The starting design is an 84-residue helical minibinder that lies against its target, a MarR family protein from Alphaproteobacteria, mainly through its first and fourth helices. All structures and binding effects described here are computed, and none has been measured.

Target sequence: MPYPPKDWSHFFGDDDPKIGYNRLWFFLMRAHRKIYPKISKVLRDEGMSDPIWYEILMYVEKAGDAGQPMASLENELYVPQYALSRHISRMEKAGYIRRTYLSDGRRKQVLFITEDGKGIHGRIWPAYLDAIQTEFSEKLTTDEAYDLAHKMVKLFVQGESEQPAP

Starting design: GMSPEARKDIKEQVNELFAEVDEIDDEGGKRAALIRFLRQVSIDDAEEFARQQLEELTSDTEDAVEFRAFLRALLEAVEAVRAE

Modelled complex:
Amino acid sequence: MPYPPKDWSHFFGDDDPKIGYNRLWFFLMRAHRKIYPKISKVLRDEGMSDPIWYEILMYVEKAGDAGQPMASLENELYVPQYALSRHISRMEKAGYIRRTYLSDGRRKQVLFITEDGKGIHGRIWPAYLDAIQTEFSEKLTTDEAYDLAHKMVKLFVQGESEQPAP
Amino acid sequence: GMSPEARKDIKEQVNELFAEVDEIDDEGGKRAALIRFLRQVSIDDAEEFARQQLEELTSDTEDAVEFRAFLRALLEAVEAVRAE
């Protein structure tokens, strides 16, 4: 590493029991800013403009011939519809998915994986896995990564409310 | 205001337009797409949705920044269509 590690001990020296929520929030934001660009660049170099494309492909491939309703992805991936629409259009142009519209007057989109999309997991996964491991494996043990992931899942259980945003 | 069903419908159509406009490189072509869209939908619903979204959307993601810019262009097109 070209620089010595930062000392973060001063962030944990307080005695306010609620400040732990602030620490979590600040480090989530910092982790995203630090790590996301690095992993996303690896995926862009392999033909995926955004890491969300990989998750979209996983859902669309799992849906098979029944097709993946686009509205379901908004809720599953916590991506607003405007952003999802943009990603889907770009993925279609890249040749990874295709879509049809239901003729119910509201133009409901249903997504299907293409042959190129079916092949992407095996082709791209080694580089994606390596990018993830590079950022985490020397800093966290496997047990710590699983423990953190299990705790983070709690943030999404109550976030599946019945009412979408207006 | 719009019914919940009308709001859901216009939201989907505006989001699809955003994706379409995103793929157009020419500013004249982008404007033509916006105007063509407004002639095919309830222009009042489109305007209400765009204004509400601009008021509510506070995210600073690249997608959000681009979407807000698109919504402002859509509102300019509303003015142009109504001036015809």

Residues named here at positions below 70 belong to the binder, and the rest to the target. The binder's first helix follows a target helix, with N15 against Q81 and Y82, A19 against S85, and F18 against Y82 and R86. Salt bridges join E5 to R106, K11 to E74, E16 to R107, D22 to R86 and R90, and E23 to K93. From the fourth helix, D63 and E66 meet the target's R86, while F67 and the loop residue L57 rest on its Y82.

The first mutant, N15S, is predicted to strengthen binding. Asparagine hydrogen-bonds to the target's Q81; serine gives up that bond but stays against Q81 and Y82 and bonds to the backbone of Y82. The binder's E16 also gains a hydrogen bond to S85. A smaller polar side chain probably fits better where the helices meet, and this mutant becomes the current lead.

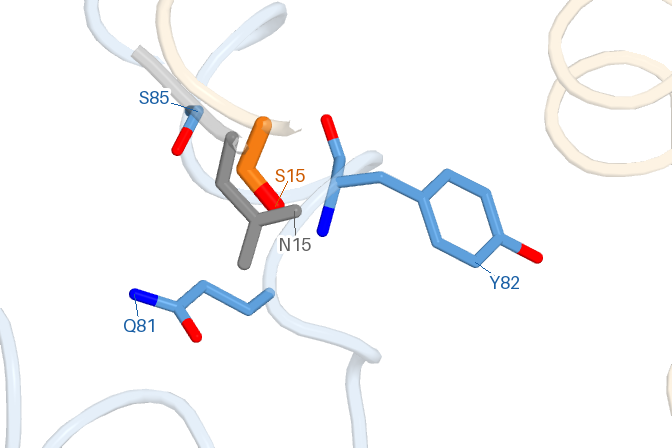
N15S beside target Q81, Y82 and S85, with the old side chain in gray, the new one in orange and target residues in blue. Each close-up shows one of several predicted models, with close polar atoms joined by dashes; the text follows the consensus of the predictions, so the two can differ.

E66D, in the fourth helix, is predicted to strengthen binding and is carried forward. In the lead it replaces, glutamate already lies against the target's R86 and forms a salt bridge with it, and aspartate does the same. The contacts therefore do not explain the gain, although a shorter acid may lose less freedom on pairing.

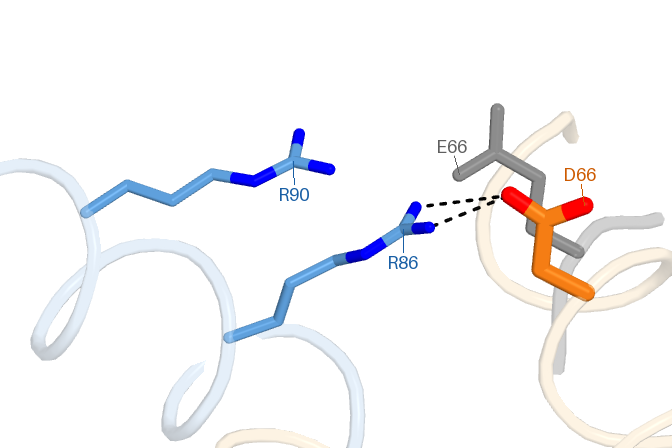
E66D with target R86 and R90.

The combination K11Q/S15N/L57Y/E62R is predicted to weaken binding and is set aside. Q11 hydrogen-bonds to the target's Q81 but cannot keep lysine's salt bridge with E74, N15 forfeits the backbone bond to Y82, and Y57 loses leucine's contact with that ring. Position 62 only grazes R86 either way. The binder's E16 also leaves S85, R99 and Q109 for R107. Undoing the earlier serine swap plausibly contributes, but the blame cannot be apportioned.

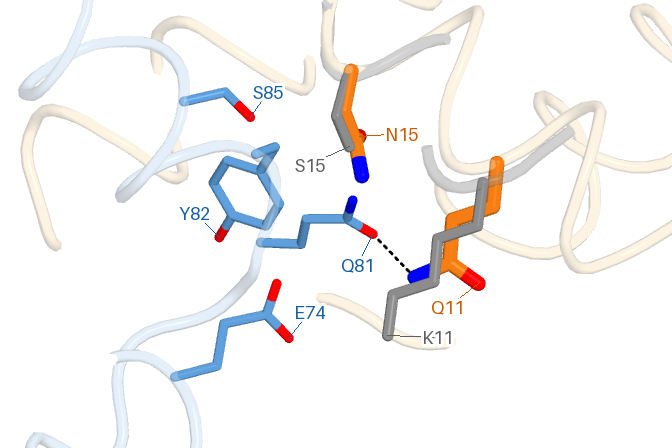
S15N and K11Q with target E74, Q81, Y82 and S85.

A19Q is predicted to weaken binding sharply, so alanine stays. Glutamine still touches the target's S85, but the binder settles into a different position: E12 comes away from R107, and E16 loses its bonds to S85 and R99. There seems to be too little room here for a long side chain.

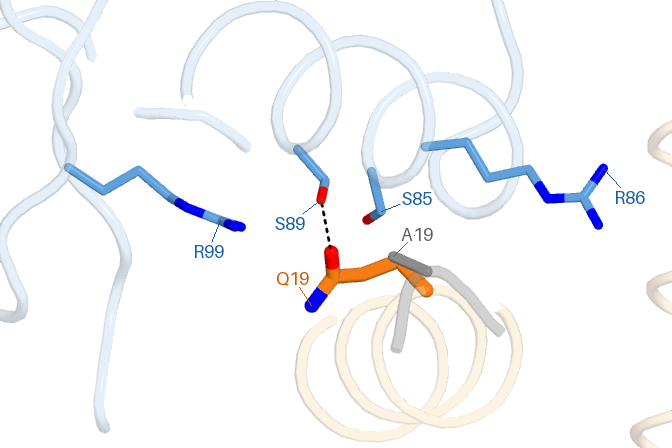
A19Q with target S85, R86, S89 and R99.

With R7Y, predicted binding is essentially unchanged, and the swap is not kept. Neither arginine nor tyrosine makes lasting contact with the target from this early part of the first helix, so the aromatic ring has no evident partner.

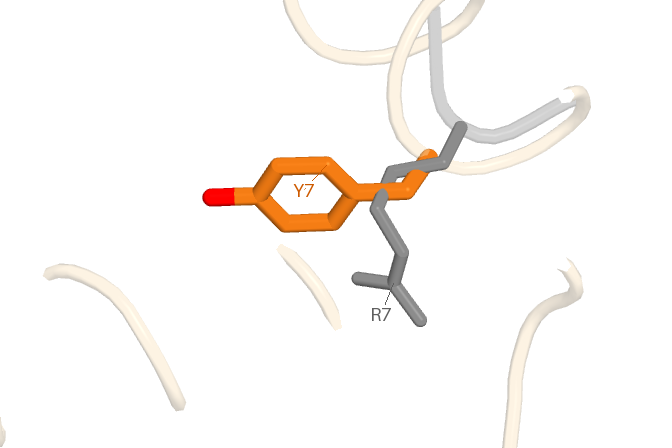
R7Y, with no target residue near enough to be drawn.

E20Q likewise leaves predicted binding about where it was. Position 20 stays clear of the target whether charged or neutral. Elsewhere, the binder's K8 comes near the like-charged R106 and E12 slips off R107, with no apparent net cost. The current lead stands.

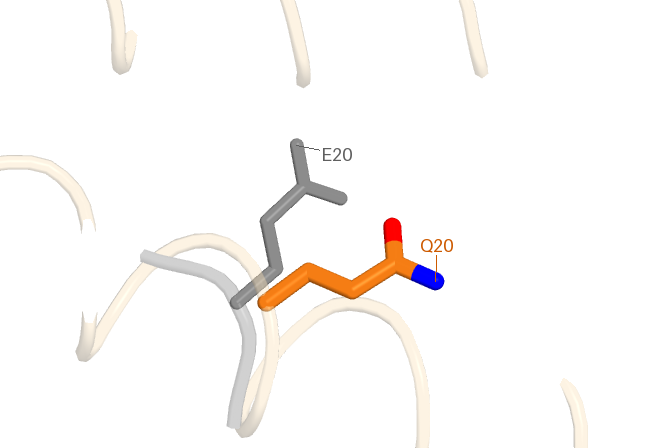
E20Q, which has no target residue close enough to show.

A64G is predicted to have little effect on binding and is not adopted. Alanine in the fourth helix only brushes the target's Y82, as does glycine, so the methyl group seems to add little. E12 again loses its close fit against R107.

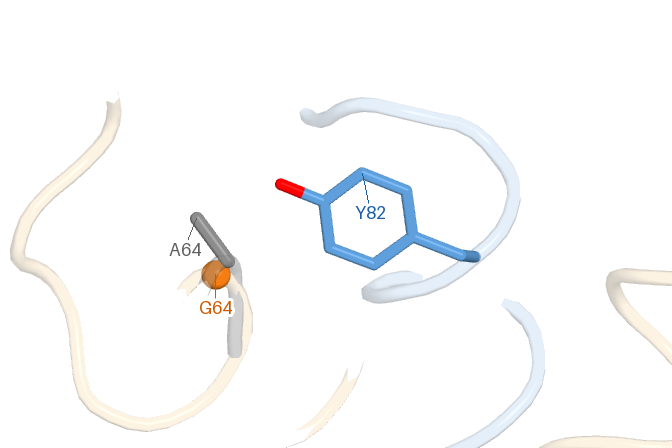
A64G next to target Y82.

The mutant E12M/Q13V/A64D/D66I is predicted to weaken binding and is discarded. M12 gives up the salt bridge to the target's R107, and I66 the one to R86. V13 loses a marginal contact with R106, while D64 gains a hydrogen bond to Y82. The binder's E16 also parts from S85 and R99, and D22 from R90. Replacing acids with hydrophobic groups on an arginine-rich surface is a likely cause, though no swap is isolated.

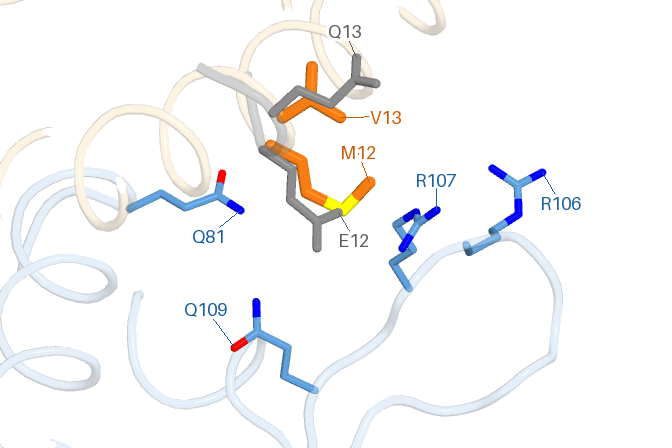
E12M and Q13V with target Q81, R106, R107 and Q109.

For E23Q/L57T/E62M/D66E, predicted binding holds roughly level, and the current lead is retained. Q23 trades a salt bridge with the target's K93 for hydrogen bonds to S89 and K93. T57 rests on Y82 as leucine did, M62 stays at the fringe of R86, and E66 preserves the salt bridge there. Since aspartate was favored at 66 when tested alone, small gains and losses may be cancelling.

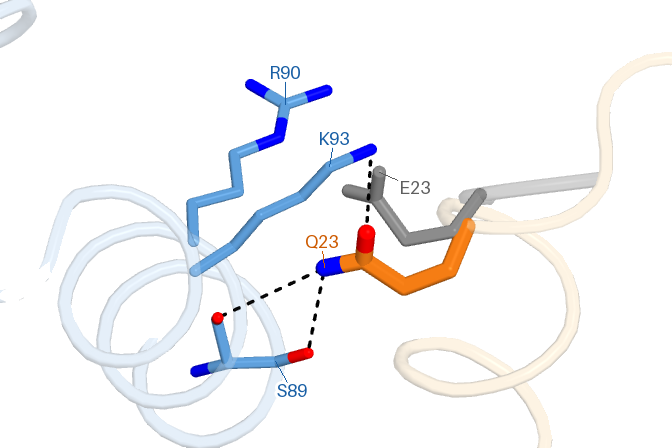
E23Q with target S89, R90 and K93.

E12S/I35R/L57N/A69K is predicted to strengthen binding and becomes the current lead. S12 exchanges glutamate's salt bridge with the target's R107 for a hydrogen bond to Q81, and N57 replaces leucine's nonpolar contact with a hydrogen bond to Y82. Positions 35 and 69, in the second and fourth helices, do not engage the target before or after. The new hydrogen bonds offer the most direct explanation, but the credit belongs to the set.

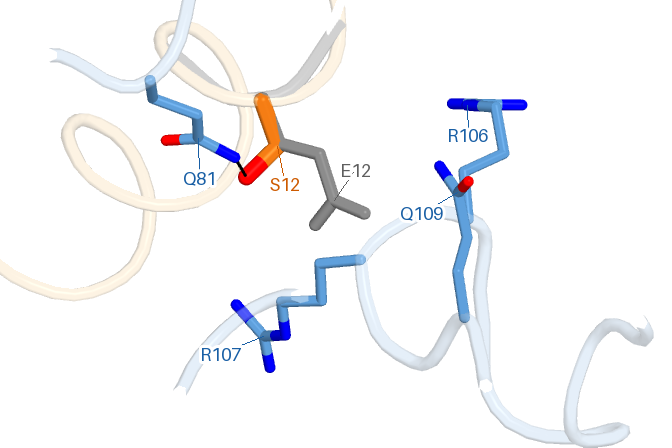
E12S with target Q81, R106, R107 and Q109.

S15T is predicted to weaken binding greatly, and serine is retained. Threonine still lies against the target's Q81 and Y82, but the backbone hydrogen bond disappears, as does the salt bridge from the binder's K11 to E74. Its extra methyl group probably keeps the hydroxyl from reaching the backbone. Together with the asparagine result, this suggests a pocket with room for little more than serine.

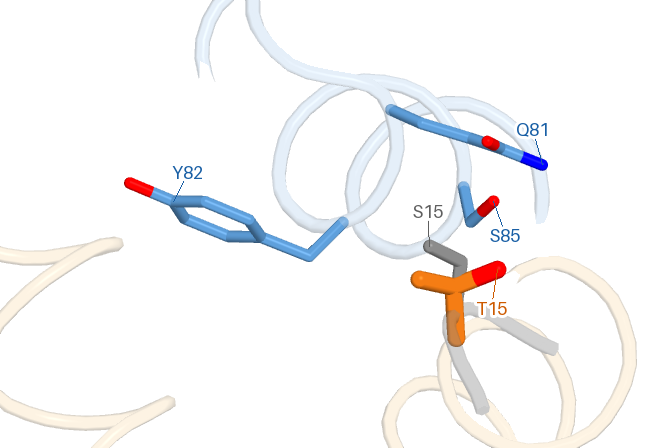
S15T with target Q81, Y82 and S85.

R7V/S12W/E23H/D63I makes no clear difference to predicted binding and is not carried forward. V7 loses a faint contact with the target's P166, and W12 lies on Q109 instead of bonding to Q81. H23 bonds to S89 and leans on R90 and K93, which glutamate only skims in the current lead. I63 sacrifices the salt bridge to R86 and the hydrogen bond to H87, but nestles among Y82, A83, R86 and H87. Added surface contact may offset the lost polar bonds.

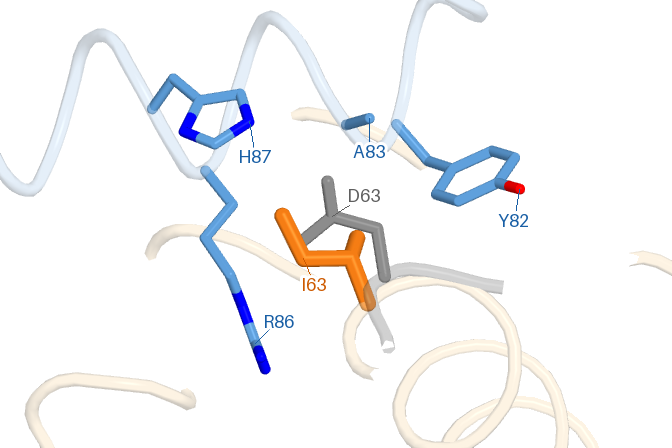
D63I with target Y82, A83, R86 and H87.

Under E16D, predicted binding stays much the same, and glutamate remains. The shorter acid keeps the hydrogen bond to the target's Q109 but no longer reaches S85 or R99. Those links appear dispensable, which cautions against blaming them for the earlier losses in which they also broke.

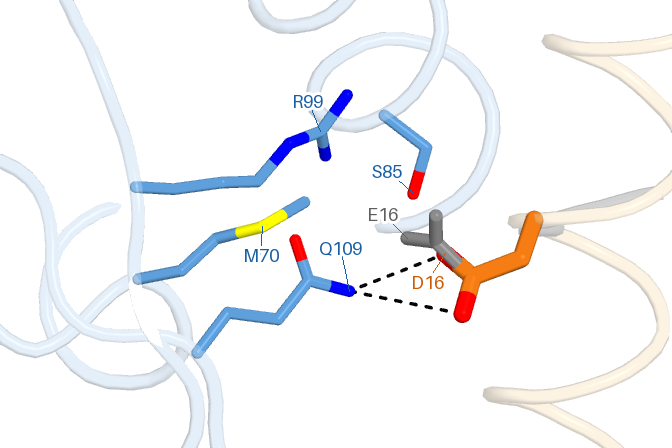
E16D with target M70, S85, R99 and Q109.

R7L is predicted to be neutral for binding and is left out. Leucine drops arginine's glancing contact with the target's P166 and gains nothing in return. As with tyrosine, the side chain at this position seems to matter little.

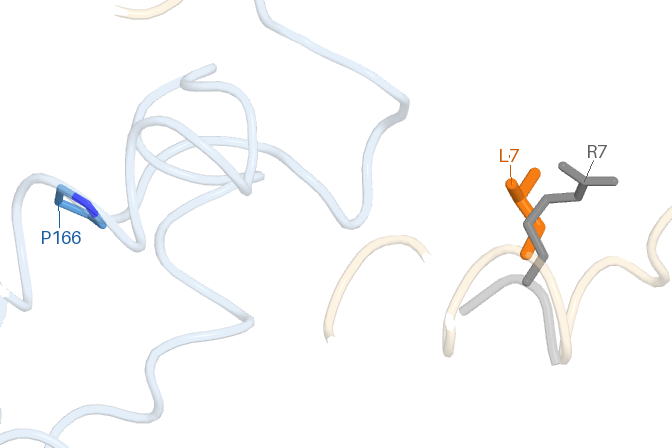
R7L near target P166.

D9Q produces no appreciable change in predicted binding, so the current lead is kept. Aspartate forms a salt bridge with the target's R107, whereas glutamine holds no contact. An ion pair with a loop at the edge of the site may be worth little, since water competes for both charges.

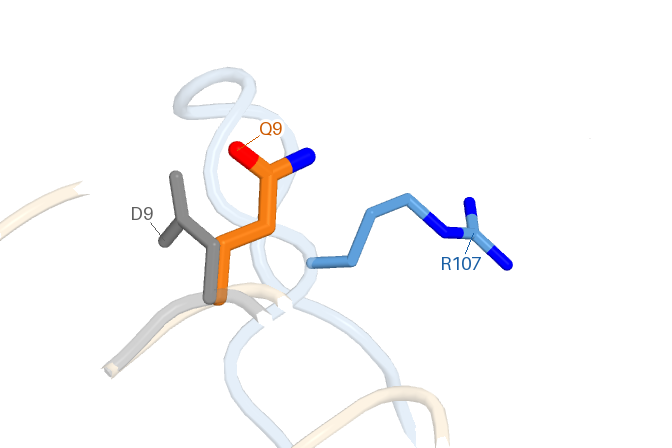
D9Q near target R107.

K11H/S15D/E62G/D63N is predicted to weaken binding severely and is rejected. The swaps remove the lysine paired with the target's E74, the serine bonded to the backbone of Y82, a glutamate on the margin of R86 and the aspartate bridging to R86. The mutant cannot be placed reliably on the target, so its new contacts are unknown. A charge in the tight space at 15 is a reasonable suspect, but remains untested alone.

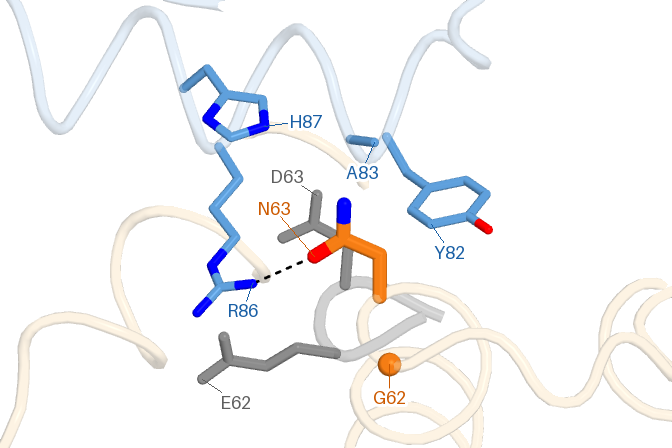
D63N and E62G with target Y82, A83, R86 and H87.

The best design overall is thus E12S/N15S/I35R/L57N/E66D/A69K relative to the start. It is predicted to bind far more strongly, and its interface is modelled with confidence.

Final design: GMSPEARKDIKSQVSELFAEVDEIDDEGGKRAALRRFLRQVSIDDAEEFARQQLEENTSDTEDAVDFRKFLRALLEAVEAVRAE

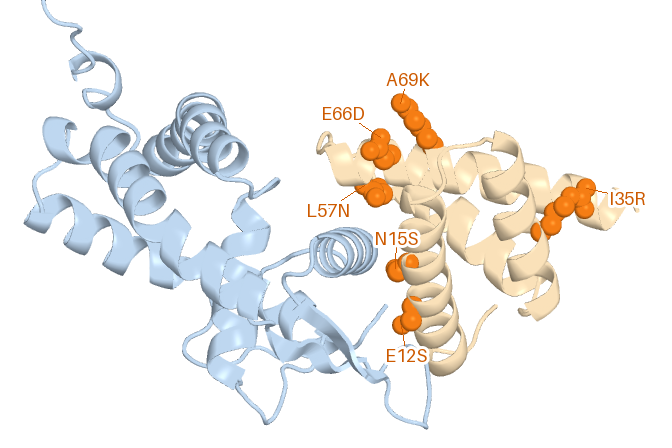
The whole final complex, with the target in pale blue, the binder in pale orange and side chains that differ from the start as orange spheres.

The predictions favor a binder that fits closely along the target helix from Q81 to R90. The clearest preferences are for small side chains on the binder's first helix: serine at 15, bonding to the backbone of Y82, and alanine at 19, against S85. Around them, F18 and F67 cover Y82, and D22, D63 and D66 meet R86, with aspartate preferred to glutamate at 66. The phenylalanines and D22 were never varied, so their importance is inferred from contacts alone. Lysine at 11, paired with E74, and the hydrogen-bonding S12 and N57 also belong to the favored arrangement, though they were changed only in combinations.

Positions 7, 9, 16, 20 and 64 tolerate the single swaps tried, and isoleucine at 63 is accommodated in one combination. What the predictions argue against is added bulk at 15 or 19, even a single methyl group on the serine, and, more tentatively, giving up the charge pairs at 11 and 66.